Mutating a minibinder against peptidyl-tRNA hydrolase

The target was bacterial peptidyl-tRNA hydrolase: MDVETHDSTPGVKQVIIVNNALKLPKGKLAAQVAHAAVAAFLEADEPVQRDWLADGMPKIVLKADDEEKLLALEALAQAQAIPAYLVADAGKTVLAEGTITCLGLGPAVEDALDALTGDLKLL

The starting binder was: MWEEFIEILREISEDLSKISDENAEEVARNVAKKLKRIKELFKKAEEEGEEELAKMMLVFLEQIAGGVEIEAQ

Predicted structure:
Amino acid sequence: MDVETHDSTPGVKQVIIVNNALKLPKGKLAAQVAHAAVAAFLEADEPVQRDWLADGMPKIVLKADDEEKLLALEALAQAQAIPAYLVADAGKTVLAEGTITCLGLGPAVEDALDALTGDLKLL
Amino acid sequence: MWEEFIEILREISEDLSKISDENAEEVARNVAKKLKRIKELFKKAEEEGEEELAKMMLVFLEQIAGGVEIEAQ
């Protein structure tokens, strides 16, 4: 029985959080964000995947001051079974090995993502 | 068709996880080939009347392709 078809359709969205300390060039940043979006999407359950795509792939890009915040958010998301994917720069030429560039969260229900990320600012 | 779409996305994610300054152009070419495969699958979905699935593929192509092409290196 479809109990939440219209007025209570909690939107699903994705939140990508960039490690703003890295100051990546815009093109590389765009590639990292796209990677996070795809990889996190692949971890979601199929009904959520379909809902998100059907809604036009709503996503918000936020920033965090360092990778410590990203690791903490990943752990919190995993504890709630929210899809989470950390992107590392495998071909880094300036930074140390495995430097975390961004975190993809969701797709998941907007309220759950807002609770995790509501204190972060837009990139 | 959904399973094939997901498999192509998984391949793209794997390609992107291996990207480096030295292989960026090769990875971009491989991703472009996979985006072409999604475009062909989108056309097939339209032909078979799978309108909802076709819209999902189109949204993906419109929003993601630019980022994964690594245009503004």

All structures and rankings here are predictions, with no binding measurements behind them.

The first mutant, S13V with V59T, ranked better than the starting design and became the parent. In the binder's first helix, Ser13 had hydrogen-bonded to target His35 through a backbone atom. Valine instead nestled against target Val38, Ala39 and Leu42, a nonpolar patch that plausibly suited it better. In the third helix, Thr59 kept valine's contacts with target Gly56 and Met57.

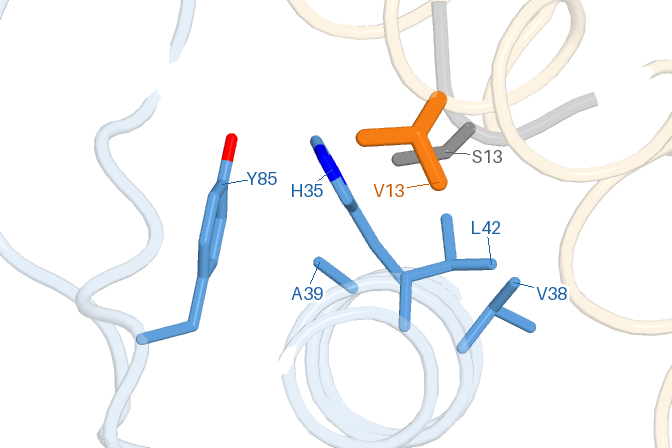
S13V beside target His35, Val38, Ala39 and Leu42, with the old side chain gray, the new one orange and target residues blue. The close-ups each come from a single predicted structure, whose polar contacts are dashed; the text goes by what most predictions agree on, which may be fewer bonds.

Combining I19L, F60V and E71Q gave a mutant that ranked worse. The binder's loop residue 19 left target Lys92, and the smaller Val60 met target Met57 instead of Val38. Gln71 traded glutamate's hydrogen bond to target His35 for one to the Lys28 backbone. Lost nonpolar bulk at position 60 may have mattered.

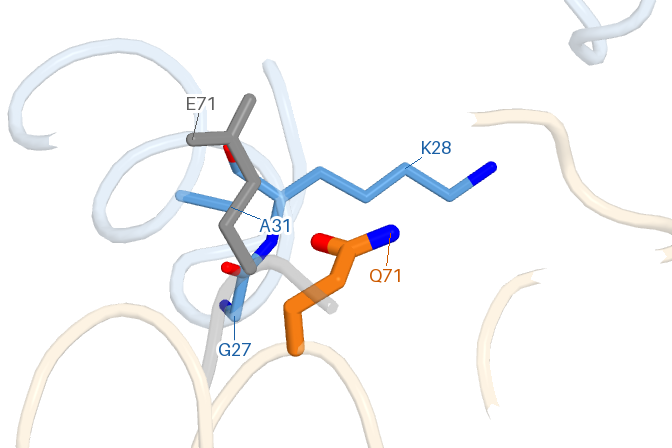
E71Q near target Gly27, Lys28 and Ala31, with the old binder overlaid on the new pose.

K33E, G67M and E71I together ranked better and were carried forward. In the binder's third helix, Met67 reached target Ala34, which glycine had only grazed. Ile71 gave up the hydrogen bond to target His35 and lay against Ala30 and Ala31. Small alanines leave room for larger nonpolar partners, which may explain the gain. Binder residue 33, in the second helix, stayed clear of the target.

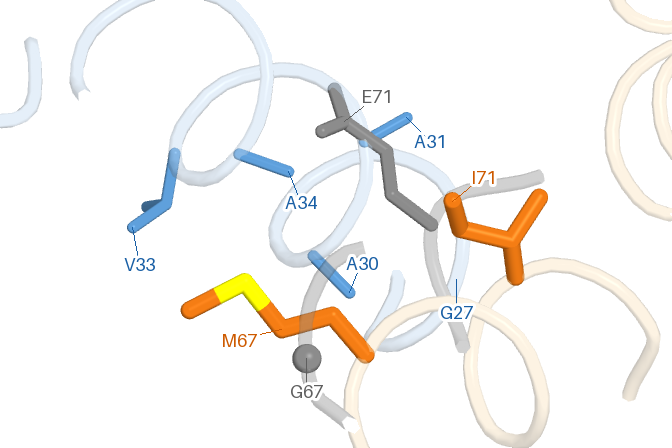
E71I and G67M near target Ala30, Ala31 and Ala34, with the old binder overlaid on the new pose.

The pair L16I and M56N ranked far worse. Binder Ile16 preserved leucine's contacts with target Ala34 and His35. Binder Met56, however, had spanned target Arg50, Leu53 and Ala54, whereas the short, polar asparagine held only Leu53. Its new backbone hydrogen bond there apparently could not replace that coverage.

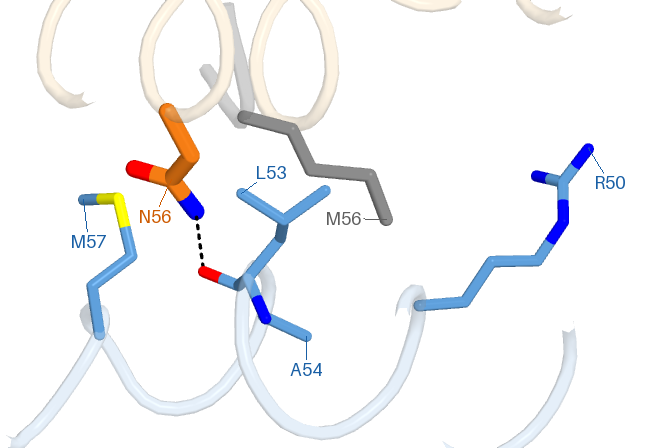
M56N beside target Arg50, Leu53, Ala54 and Met57.

With V13A, F60L and I71L, the design ranked far worse. Each binder position lost something: Ala13 scarcely reached the target, Leu60 let go of target Val38, and Leu71 of target Ala30. All remained nonpolar, suggesting that size and shape mattered too.

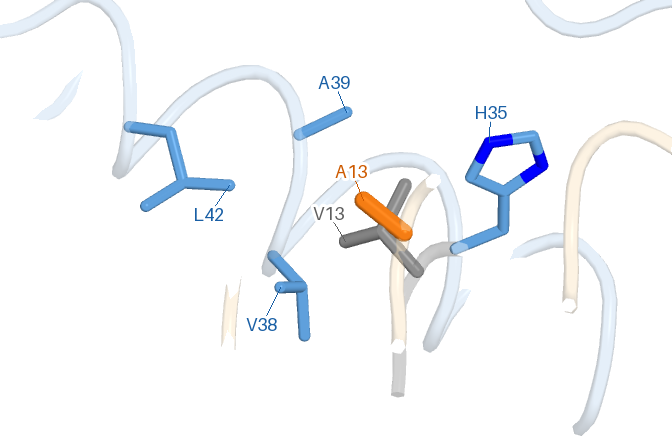
V13A facing target His35, Val38, Ala39 and Leu42.

E22M plus M56Q ranked below the parent. The binder's loop residue 22 had only brushed target Lys92 and found no lasting partner as methionine. Gln56 kept target Arg50 and Leu53 and hydrogen-bonded to the Arg50 backbone, but lost Ala54. An amide again seemed a poor substitute for methionine.

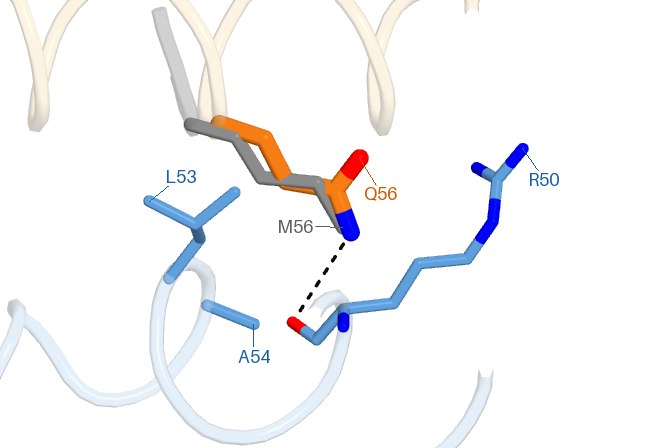
M56Q beside target Arg50, Leu53 and Ala54.

The mutant carrying R10M and M56W also ranked worse. Binder Met10 touched target Leu42 as arginine had, and the bulky Trp56 retained target Arg50, Leu53 and Ala54. The contacts did not explain the drop.

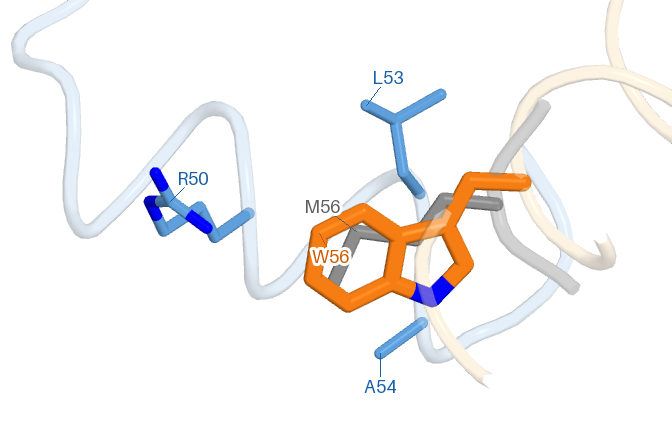
M56W against target Arg50, Leu53 and Ala54.

Introducing S20A, D21N and Q63R left the design ranking worse. In the binder's loop, Ala20 still met target Lys92, while Asn21 loosened its contact with target Thr93. Arg63 kept glutamine's hydrogen bond to the target Gly56 backbone but lost the one to Lys59, perhaps because two positively charged side chains make poor partners.

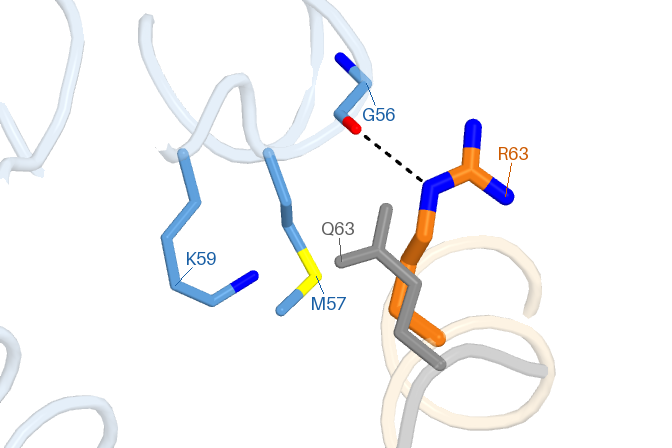
Q63R near target Gly56, Met57 and Lys59.

W2V with F5L ranked far worse. Near the start of the binder, Trp2 had covered target Glu46, Gln49, Arg50 and Leu53, and Phe5 had also leaned on Leu53. With both rings replaced, the binder could not be placed reliably, suggesting that one or both anchored this end.

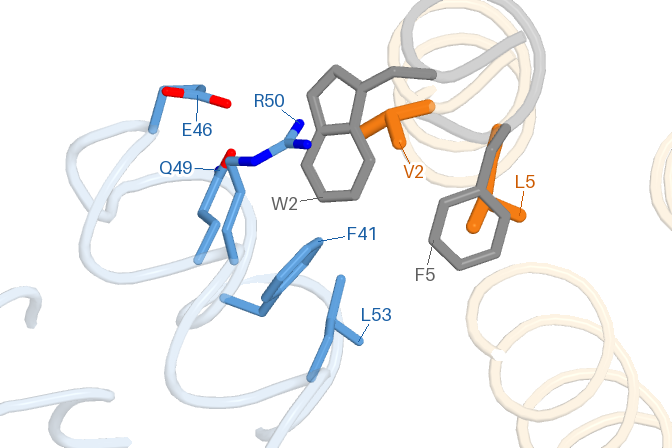
W2V and F5L near target Phe41, Glu46, Gln49, Arg50 and Leu53.

A large fall in rank followed F5Y, E22N and F60L. Binder Tyr5 made only glancing contact with target Leu53, and Asn22 had no stable partner. Leu60 kept target Met57 but exchanged Val38 for Phe41 and Leu53. Binder Met56 lost target Ala54 and binder Gln63 its backbone hydrogen bond, so the disturbance seemed to spread.

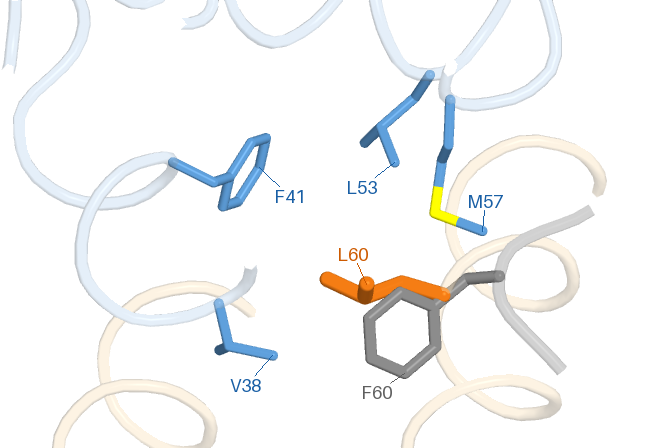
F60L among target Val38, Phe41, Leu53 and Met57.

L16M and E22Y ranked worse than the parent. Binder Met16 still rested against target Ala34 and His35, and Tyr22 did not engage the target. Binder Leu9 lost target Val38, hinting at a shift of the first helix, but the cause was unclear.

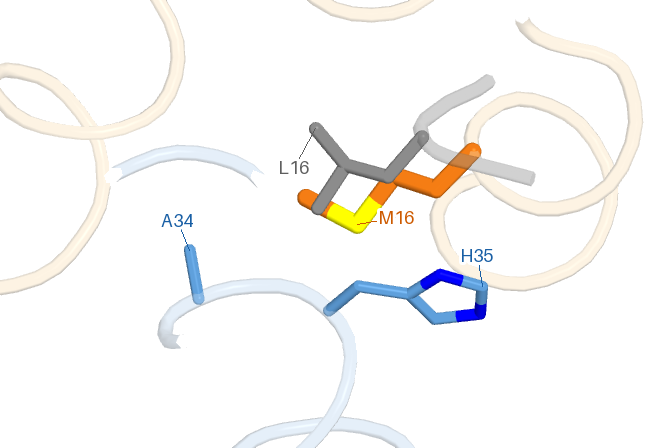
L16M beside target Ala34 and His35.

S20D paired with I64M ranked better, making this mutant the new parent. The binder's loop residue 20 lost its contact with target Lys92. In the third helix, Ile64 had hardly reached target Val38, whereas the longer methionine settled against Ala34, and binder Met67 gained target Ala30. Fuller coverage of these alanines was a plausible cause, though neither mutation was tested alone.

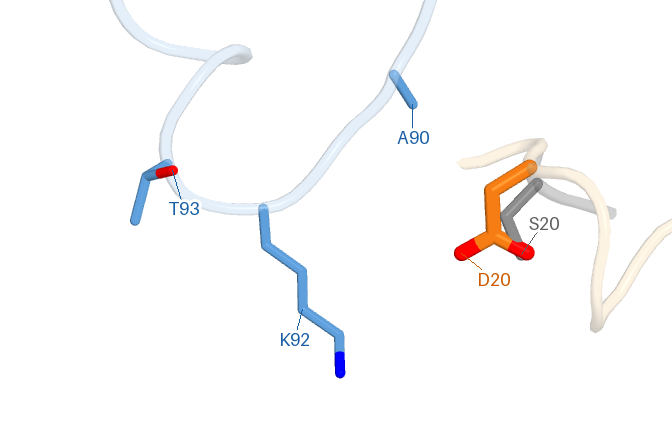
S20D near target Ala90, Lys92 and Thr93.

The combination of V13Y, T59H and Q63L ranked worse. Binder Tyr13 hydrogen-bonded to target Tyr85 but left Val38, and His59 added hydrogen bonds to the target backbone at Leu53 and Gly56. Leu63 could form neither of glutamine's hydrogen bonds. Binder Ile6, Leu9 and Met64 also lost nonpolar contacts, so the new bonds may have cost a snug fit.

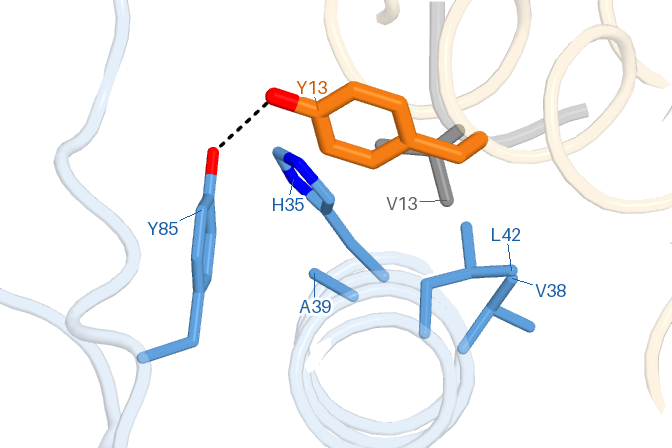
V13Y among target His35, Val38, Ala39, Leu42 and Tyr85.

V13M, L16A and F60R ranked far below the parent, with no dependable binding arrangement predicted. The original binder residues had together covered target Ala34, His35, Val38, Ala39 and Met57. Shrinking Leu16, lengthening Val13 or placing a charge on this largely nonpolar surface could each have contributed.

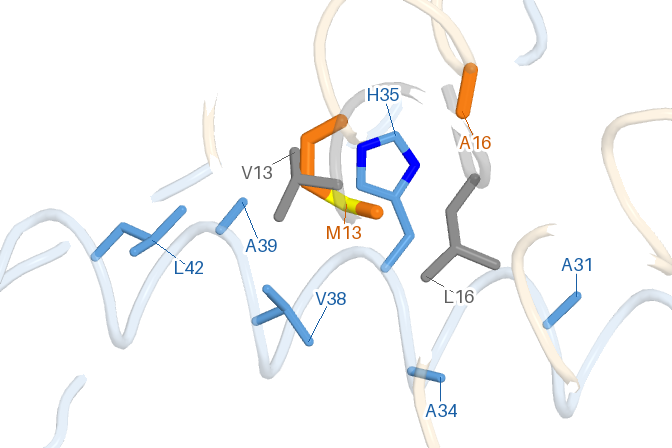
V13M and L16A near target Ala34, His35, Val38 and Ala39.

D20S with F60N ranked far worse as well. Binder Ser20 regained target Lys92, but Asn60 lost target Val38 and only skimmed Leu53 and Met57, while binder Met64 lost target Ala34. Because earlier parents had tolerated Ser20, the missing aromatic ring was the likelier cause.

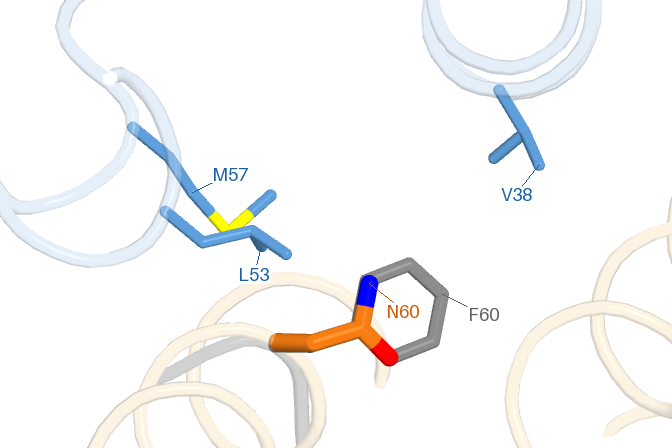
F60N near target Val38, Leu53 and Met57.

The ranking worsened with L16Q, Q63R and I71T. Binder Gln16 kept target His35 but not Ala34, Arg63 again lacked the hydrogen bond to target Lys59, and Thr71 released target Ala30 and Ala31. Polar replacements appeared to leave the alanines less well covered.

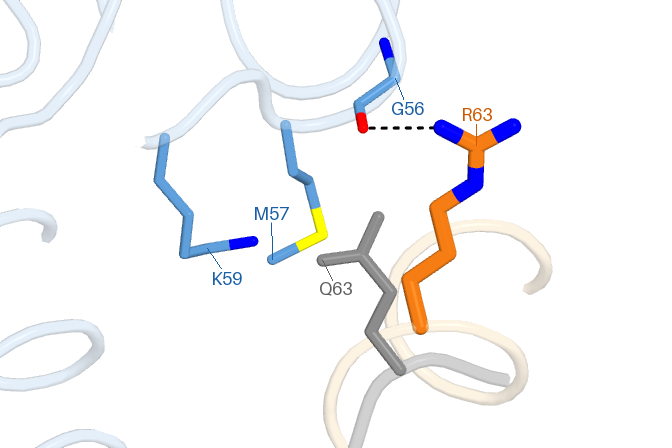
Q63R beside target Gly56, Met57 and Lys59.

Restoring two starting residues through V13S and I71E ranked worse. Binder Ser13 made only faint contact around target Val38 and Ala39, and Glu71 met target Gly27 instead of Ala30 and Ala31. Binder Phe5, Ile6 and Leu9 also lost contacts, supporting the value of nonpolar side chains at one or both mutated sites.

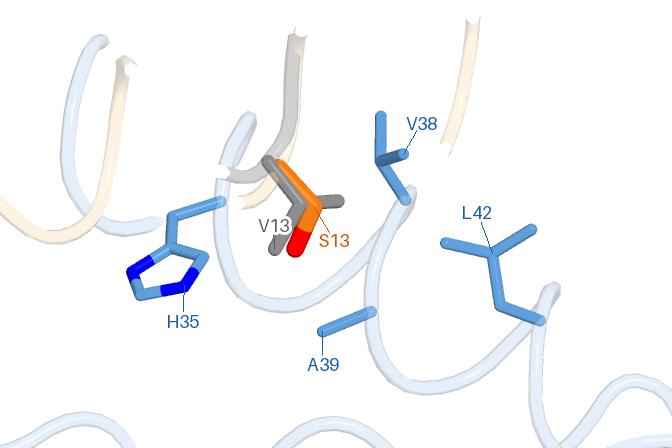
V13S facing target His35, Val38, Ala39 and Leu42.

The best design carried S13V, S20D, K33E, V59T, I64M, G67M and E71I. It ranked far better than the start and had a confidently predicted interface.

Its sequence was: MWEEFIEILREIVEDLSKIDDENAEEVARNVAEKLKRIKELFKKAEEEGEEELAKMMLTFLEQMAGMVEIIAQ

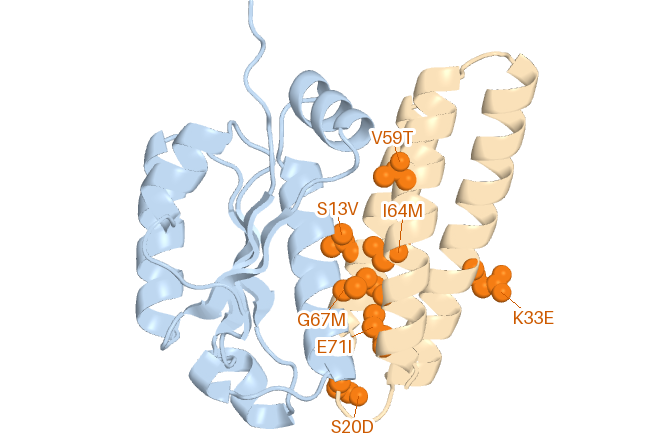
The final complex, with the target pale blue, the binder pale orange and side chains that differ from the start as orange spheres.

The predictions favored a binder whose first and third helices covered the target's nonpolar surface with well-fitted side chains. In the first helix, that meant aromatic Trp2 and Phe5 at target Leu53, compact Val13 at target Val38 and Ala39, and Leu16 at target Ala34 and His35. Binder Ile6, Leu9 and Arg10 covered the stretch around target Phe41 and Leu42.

In the third helix, the favored residues were flexible Met56 across target Arg50, Leu53 and Ala54, aromatic Phe60 at target Val38 and Met57, and nonpolar Met64, Met67 and Ile71 over target Ala30, Ala31 and Ala34. Neutral, polar Gln63 supplied hydrogen bonds to target Gly56 and Lys59, and the binder's Asp21 formed a salt bridge with target Lys28.

The predictions argued against removing the aromatic rings, making the nonpolar positions small or polar, placing arginine beside target Lys59, or trading close packing for extra hydrogen bonds. Since the mutations came in groups, these preferences remained inferences rather than isolated effects.